The target is a translation elongation factor-like protein from an unclassified Chloroflexota bacterium.

Target sequence: MEGYQYVGVVTHYFDRIGVAVILLNDVLYVDDWVLFYGPRTEFEQQVISMQMNHQGVDRGEPGDEIAIKVDEPVREGDEVYLLLDQQQ

Starting antibody Fv, numbered sequentially along each chain: VH: QVHLVQSGSELKKPGASVKVSCKASGYSFIWYAIKWVRQAPGQGLEWMGWINTDTGKPAYAQGFTGRFVFSLDTSVDTAFLEISSLKTEDTGIYYCATEEFIVSTEDLKLDLPLDVWGRGTLVTVSS VL: QSVLTQPPSASGTPGQSVNISCSGSSSNIGDDRVYWYQQLPGTAPKLLIYRNDERPSGVPDRFSGSKSDTSASLAISGLRSEDEADYYCATYDDDGSYGLFGGGTKLTVL

Computed backbone of the complex, before any changes:
Amino acid sequence: MEGYQYVGVVTHYFDRIGVAVILLNDVLYVDDWVLFYGPRTEFEQQVISMQMNHQGVDRGEPGDEIAIKVDEPVREGDEVYLLLDQQQ
Amino acid sequence: QVHLVQSGSELKKPGASVKVSCKASGYSFIWYAIKWVRQAPGQGLEWMGWINTDTGKPAYAQGFTGRFVFSLDTSVDTAFLEISSLKTEDTGIYYCATEEFIVSTEDLKLDLPLDVWGRGTLVTVSS
Amino acid sequence: QSVLTQPPSASGTPGQSVNISCSGSSSNIGDDRVYWYQQLPGTAPKLLIYRNDERPSGVPDRFSGSKSDTSASLAISGLRSEDEADYYCATYDDDGSYGLFGGGTKLTVL
């Protein structure tokens, strides 16, 4: 997708608290904007906070499993894309 | 580093009402619920229920489905507990609590440990 | 899943070990994770043990938790006078919408 960079995949969703677990393939920072994309999933949001192993972190690296609060439901296998262009 | 700051002590007569506040401050990684716990004098901790901070929807434990109301004012990051028709047996310390960290990504388990507590609000109901 | 039972009191001398039990059922301790809280006199409870046997950062390793089928235990080794407190076990459902506390154990360090 033009203007988007693949950064990971949703591996778990805790539906009662609205938290997604994402296996990262590329770096992701707090405050980045992301697209969640899948057969029944399509929405953008800002990453407000990020946790890994009971710790708050400002960034995730390739290979990390991170947790973020999501604005809408996501599903295992949904792809996560970083929005590269802020000028819309 | 979430902090919960609770309102001060209250002295009330039976039949009155009281409203206890619990203001969240500091940086929060994930904040989605405020839990309420009662402790009567010389007694143990008693789960009262919780309020979802995203939706404002409360859930009450058995025994707390009547005179007890949880609410939010998200404009000032404050949760409230209101107790109506106060009885002397309502005397006690009322704590609010929440979690700063809720997910173990290493083993993909949900974990809600109540690791952040307010200092408590003493409510005294006497004739 | 109606009751978690703890002894109302326990005691030991500095340097000794003490165990505080928490008895429940298959529907609470059997199904759910066990948590322990320390409440020092005049203070709010503090998380001591989570997920049956895990210690948060800052909790010394002389505190340890264990769980079997329907019971849990908090072990405190090398007792110190500052360990004099009330101790509570707890279980929560998976999403934290319902909780259950034990009756508490008052630990005296002689």

All structures and outcomes here are model predictions, and none has been checked by experiment.

## Trial 1

VH E100->D and V103->Y, both in CDR-H3, give a predicted loss. One shortens an acidic side chain, and the other replaces a small branched group with a large aromatic ring. Neither the starting design nor this variant docks convincingly, so contacts cannot explain the result. The starting design remains the parent.

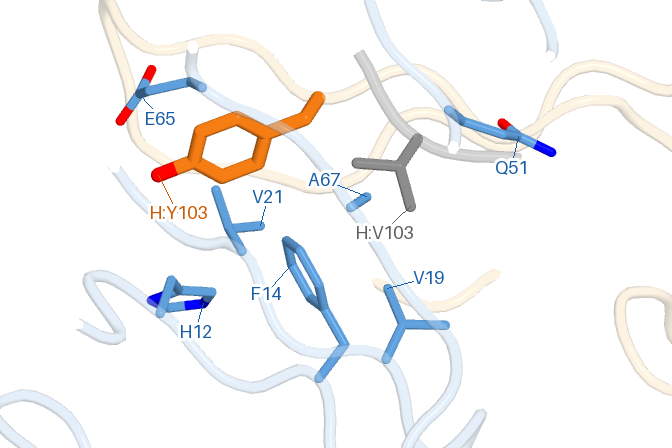
VH V103->Y near target F14, V19 and A67, with the old side chain gray, the new one orange and target residues blue. Only one of the repeated predictions is pictured each time, with dashes for its possible hydrogen bonds; the description keeps to bonds found in a majority of the models.

## Trial 2

Combining VH I30->M in CDR-H1 with T105->R and L108->F in CDR-H3 brings a predicted loss. The new side chains are longer or bulkier, and arginine adds a positive charge. There is still no reliable binding geometry to interpret, and the changes are dropped.

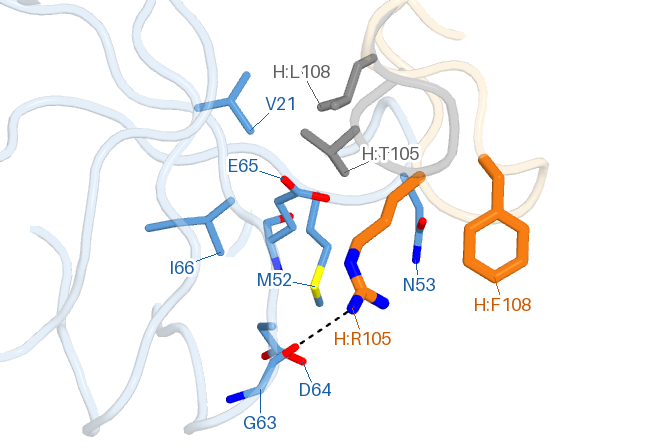
VH T105->R and L108->F with target V21, N53 and E65.

## Trial 3

VH N52->D, T53->M, L108->N and L112->I together yield a predicted gain and become the new parent. A defined complex now emerges. VH D52, in CDR-H2, forms a salt bridge with target K69, and VH N108 rests against target H12, while VH M53 and I112 make no lasting contact. An acid facing a lysine plausibly helps orient the antibody, although no single change can be credited.

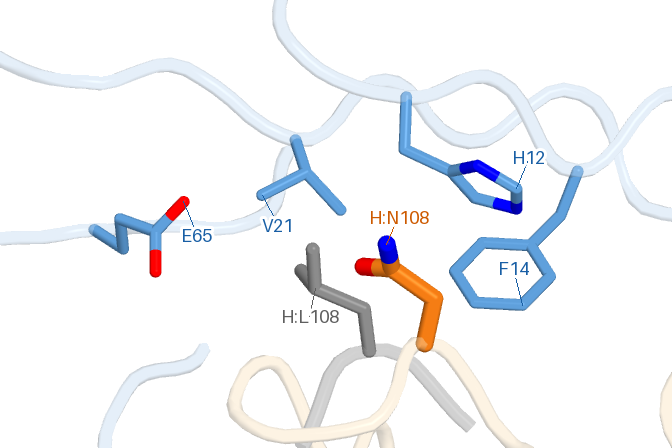
VH L108->N with target H12, F14 and V21.

## Trial 4

VH L114->T in CDR-H3 and VL Y98->D in CDR-L3 produce a predicted gain, and both are kept. Each makes its position more polar. Neither position holds a steady contact with the target before or after, so the interface offers no direct explanation.

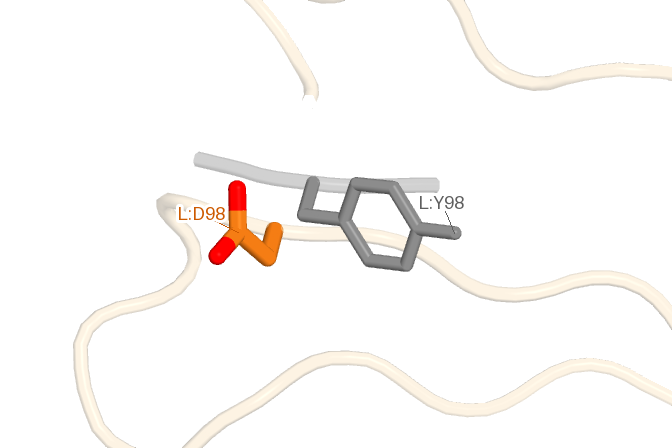
VL Y98->D, with no target residue close enough to show.

## Trial 5

With VH K109->L and VL R33->D, the result is a large predicted loss. In the parent, VH K109 only grazes target F14, and VL R33, in CDR-L1, has no steady partner. The variant no longer docks reliably. Such sparse contacts do not account for this, though removing one positive charge and reversing another may disturb the loops or the overall electrostatics. The parent stands.

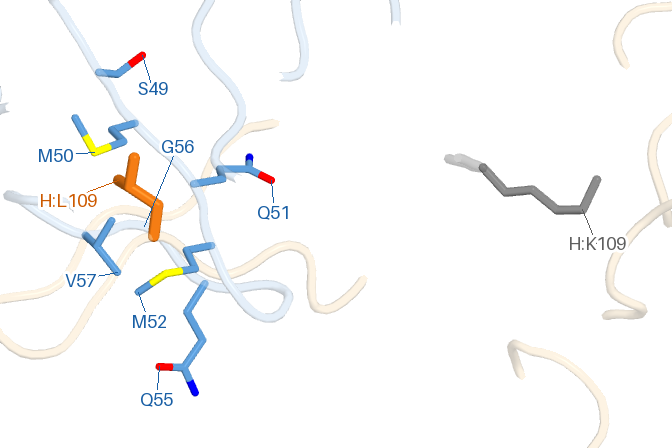
VH K109->L laid onto the parent's pose, with target Q51, M52 and Q55.

## Trial 6

VH W31->D, D54->N, E106->D and N108->D cause a large predicted loss and are discarded. The parent's VH W31, in CDR-H1, lies across target V19, S49, Q51, A67, I68 and K69 and hydrogen-bonds to S49. VH D54 forms a salt bridge with target K69, VH E106 brushes target H54, and VH N108 contacts target H12.

The variant has no dependable pose. A small, charged aspartate cannot cover the surface that tryptophan does, which makes VH position 31 the leading suspect, but neutralizing VH D54 or either other change could contribute.

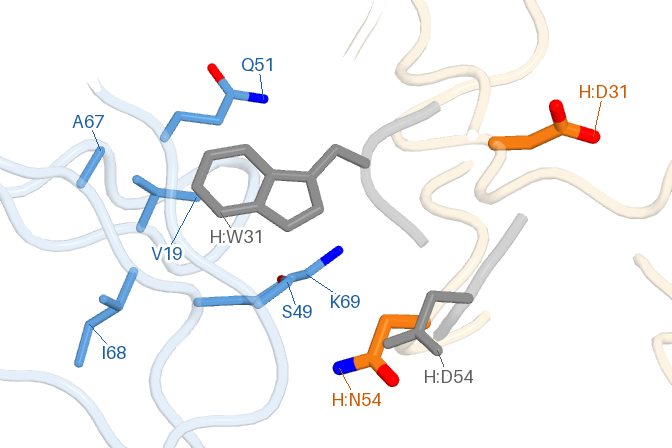
VH W31->D and D54->N laid onto the parent's pose, with target V19, S49, A67 and K69.

## Trial 7

VH F101->L with VL D94->E leaves the prediction essentially unchanged. VH L101 gives up the phenylalanine's packing against target I17 but retains the backbone hydrogen bond to target Q51. VL D94 only skims target F14, whereas the longer glutamate hydrogen-bonds to target H12. The two effects may cancel, or both may be minor. The parent is retained.

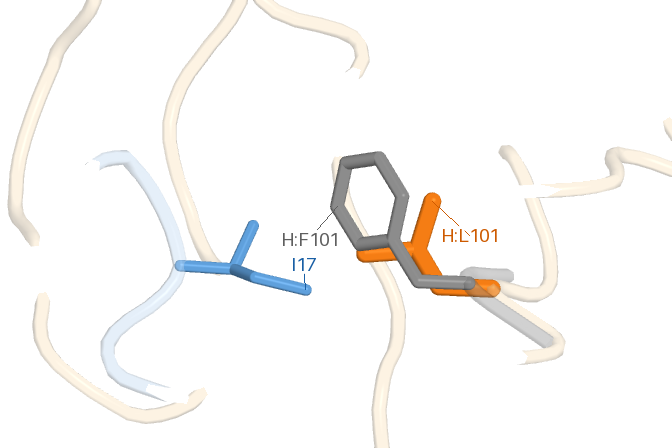
VH F101->L beside target I17.

## Trial 8

A predicted loss follows from VH A59->E and T105->L. In CDR-H2, VH A59 sits against target R16, but glutamate makes no steady contact there despite its complementary charge. VH L105 touches target V21 and E65 just as threonine does, so its extra bulk finds no new partner. The lost R16 contact may matter, as may the removal of a hydroxyl beside an acid. Neither change is kept.

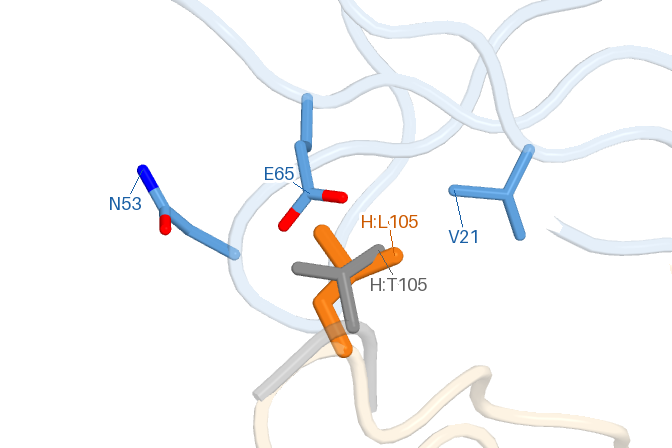
VH T105->L with target V21, N53 and E65.

## Trial 9

VH A33->G in CDR-H1 and VL D95->N in CDR-L3 give a predicted gain and are carried forward. VH position 33 has no steady target contact in either form, and the faint contact at VL position 95 shifts from target F14 and R16 to D15.

More happens elsewhere. VH E99 gains a salt bridge with target R16, and VH F101 packs against that arginine as VL S97 leaves it. VH D54 also packs against target K69. Removing a methyl group and a charge may let the loops settle differently around R16.

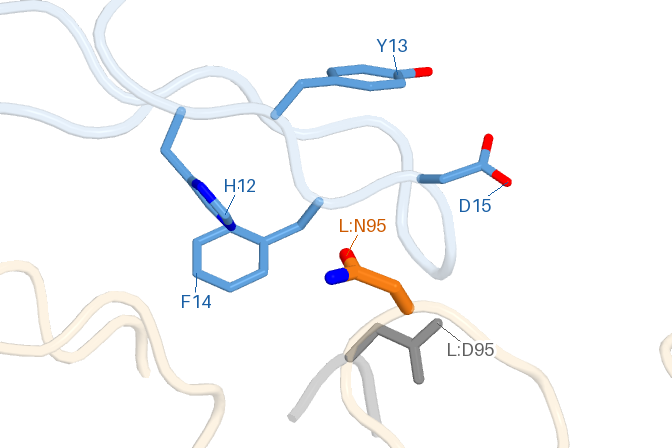
VL D95->N with target H12, F14 and D15.

## Trial 10

The CDR-L3 pair VL Y92->K and S97->Y makes a predicted gain and joins the parent. Where VL S97 has no steady contact, tyrosine reaches target D15 and R16, packing against both and hydrogen-bonding to D15. VL K92 replaces a glancing contact with a positive charge near target R16, which should be repulsive. The ring therefore seems the likelier benefit. VH I30 and W31 also pick up contacts with target G56 and M50, respectively.

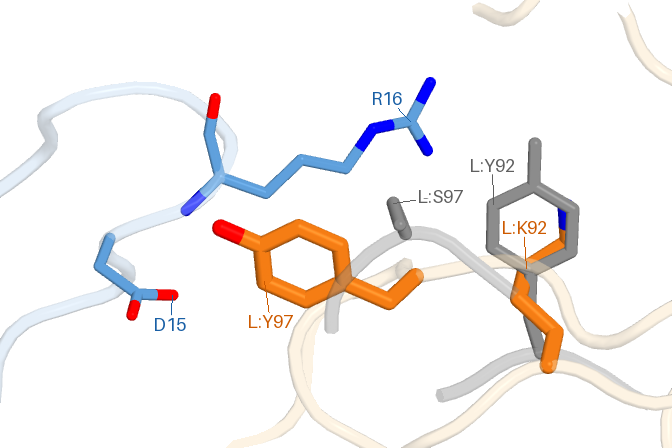
VL S97->Y and Y92->K with target D15 and R16.

## Trial 11

VH V103->A together with E106->K leads to a large predicted loss, so the parent stays. VH V103 fits against target F14, Q51 and A67, with a backbone hydrogen bond to Q51, while alanine keeps only the F14 contact. VH K106 trades the glutamate's hydrogen bond to target H54 for a salt bridge with target E65, and VH W31 loses target M50. The new ion pair apparently cannot make up for the lost packing and hydrogen bonds.

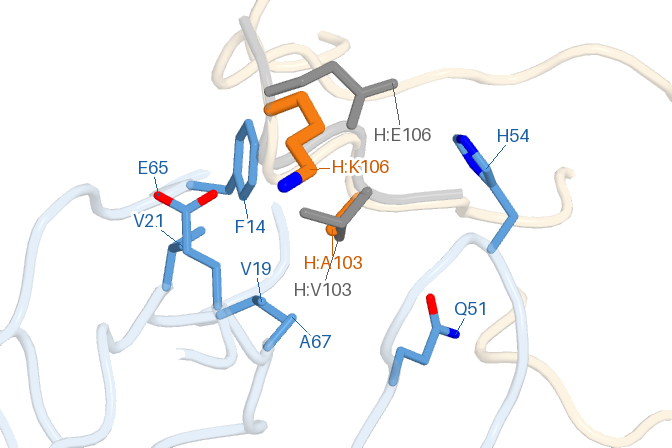
VH V103->A and E106->K with target F14, Q51, H54, E65 and A67.

## Trial 12

For VH D52->T, I102->A and L110->M plus VL Y97->F, the outcome is a large predicted loss. No reliable pose survives, and all are dropped. Each alters a contact residue. Threonine cannot reproduce the salt bridge from VH D52 to target K69, and alanine offers target H54 less surface than VH I102. Methionine is more flexible than VH L110, which rests on target F14 and I17. Phenylalanine lacks the hydroxyl that VL Y97 can offer target D15. Their separate costs are unknown.

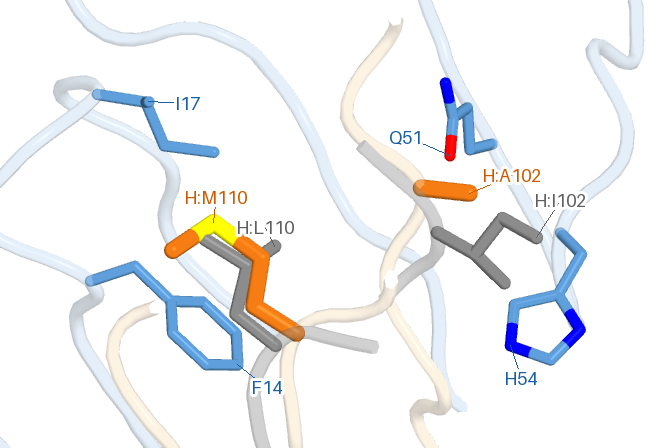
VH L110->M and I102->A with target F14, I17 and H54.

## Trial 13

VH K35->L and the reversion N108->L result in a predicted loss and are not adopted. VH K35 lightly touches target R16, and leucine has no steady contact there. VH L108 keeps target H12 and adds V21, while VH I30 loses target G56 and VL K92 no longer crowds target R16. Added packing and less repulsion would ordinarily help, so the contacts explain this poorly.

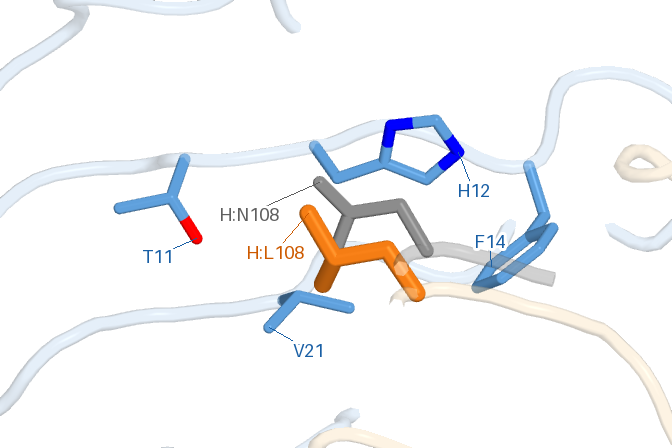
VH N108->L with target H12, F14 and V21.

## Trial 14

VH P113->I and the reversion VL K92->Y deliver a predicted gain, and both are kept. Neither new residue steadily contacts the target, but tyrosine removes the positive charge beside target R16, and replacing proline may relax the base of CDR-H3.

The interface shifts as well. VH I30 leaves target G56 to pack against I48 and S49, gaining a backbone hydrogen bond to target K69. VH W31 loses target M50, and VH F101 loses target R16. Charge relief and repositioning could both contribute.

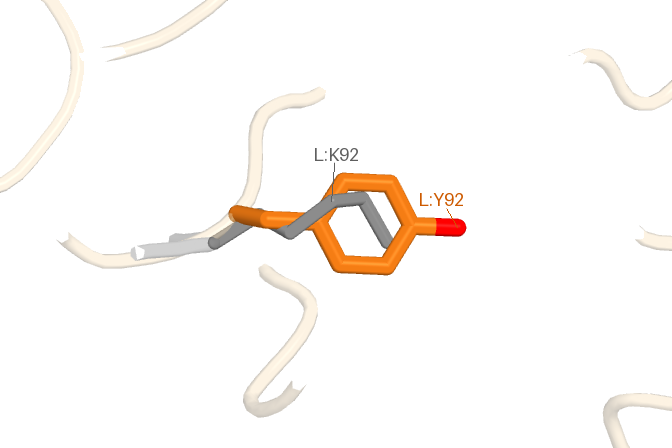
VL K92->Y, with no target residue near enough to draw.

## Trial 15

Pairing VH F101->V with L110->Q incurs a large predicted loss, leaving the parent in place. VH V101 preserves both the packing on target I17 and the backbone hydrogen bond to target Q51. VH Q110 keeps target F14 but loses I17, and VH I30 comes away from target I48 and K69. A polar amide suits the greasy F14 and I17 surface poorly, making glutamine the likelier cause, although valine is not tested alone.

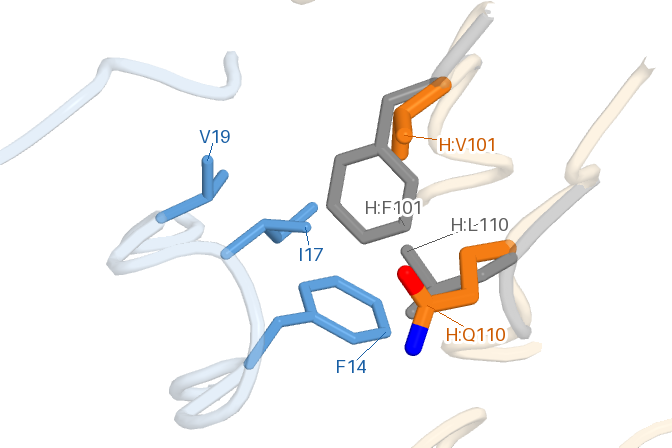
VH F101->V and L110->Q with target F14, I17 and V19.

## Trial 16

VH I102->R, VH E106->T and VL Y97->H bring a predicted gain and are adopted. VH R102 packs against target H54 as isoleucine does. VH T106 gives up the hydrogen bond to H54 and only brushes target N53. In this parent, VL Y97 packs on target R16 and bonds to its backbone, whereas histidine packs on both D15 and R16 and hydrogen-bonds to D15.

Nearby, VH V103 gains a backbone-to-backbone hydrogen bond with target H54, VH S104 packs on H54, and the VH T105 backbone bonds to target N53, though VH I30 loses its packing on target K69. A closer fit between CDR-H3 and this target loop may underlie the gain.

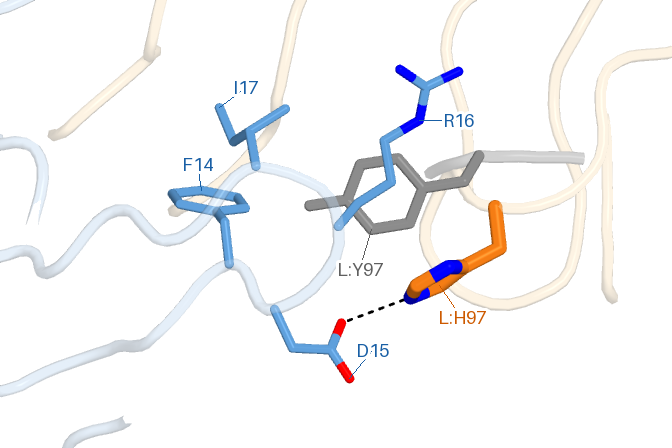
VL Y97->H with target D15, R16 and I17.

## What the target favors

The design from trial 16 is the best overall, with a confidently modelled interface and a large predicted gain over the start.

Final sequence: VH: QVHLVQSGSELKKPGASVKVSCKASGYSFIWYGIKWVRQAPGQGLEWMGWIDMDTGKPAYAQGFTGRFVFSLDTSVDTAFLEISSLKTEDTGIYYCATEEFRVSTTDNKLDIITDVWGRGTLVTVSS VL: QSVLTQPPSASGTPGQSVNISCSGSSSNIGDDRVYWYQQLPGTAPKLLIYRNDERPSGVPDRFSGSKSDTSASLAISGLRSEDEADYYCATYDDNGHDGLFGGGTKLTVL

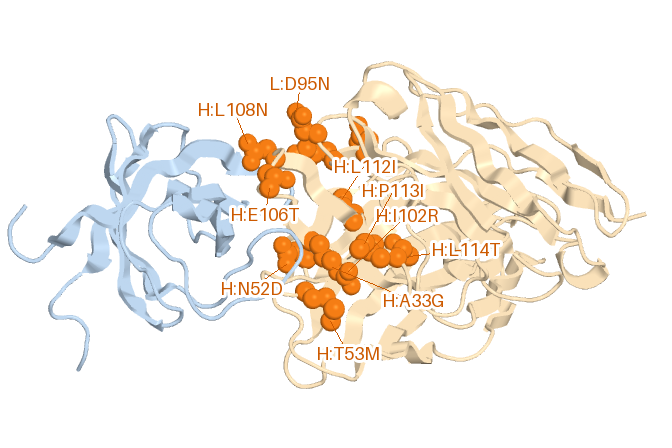
The whole final complex, with the target pale blue, the binder pale orange and side chains that differ from the start as orange spheres.

Because changes always come in groups, preferences at individual positions are inferences. The predictions favor hydrophobic cover for the target's strands and neighboring loops: a broad aromatic at VH W31 over target V19, A67 and I68, with VH I30 alongside on target I48 and S49. A compact branched side chain suits VH V103 against target F14 and A67, as does leucine at VH L110 against target F14 and I17.

Around this core, the favored designs meet target K69 with acids at VH D52 and D54, and target R16 with VH E99. A ring that can hydrogen-bond, tyrosine or histidine at VL position 97, suits target D15 and R16. VH residues 101 to 105 hydrogen-bond along target Q51, N53 and H54, largely through the backbone, with small polar side chains at VH S104 and T105. VH N108 meets target H12.

The predictions argue against shrinking VH W31 or V103, making VH L110 polar, removing the acids facing target K69, or enlarging VH T105. A positive charge at VL position 92, beside target R16, also looks best avoided. Residues with little direct contact deserve caution too, since changing VH K109 and VL R33 together is enough to undo the modelled pose.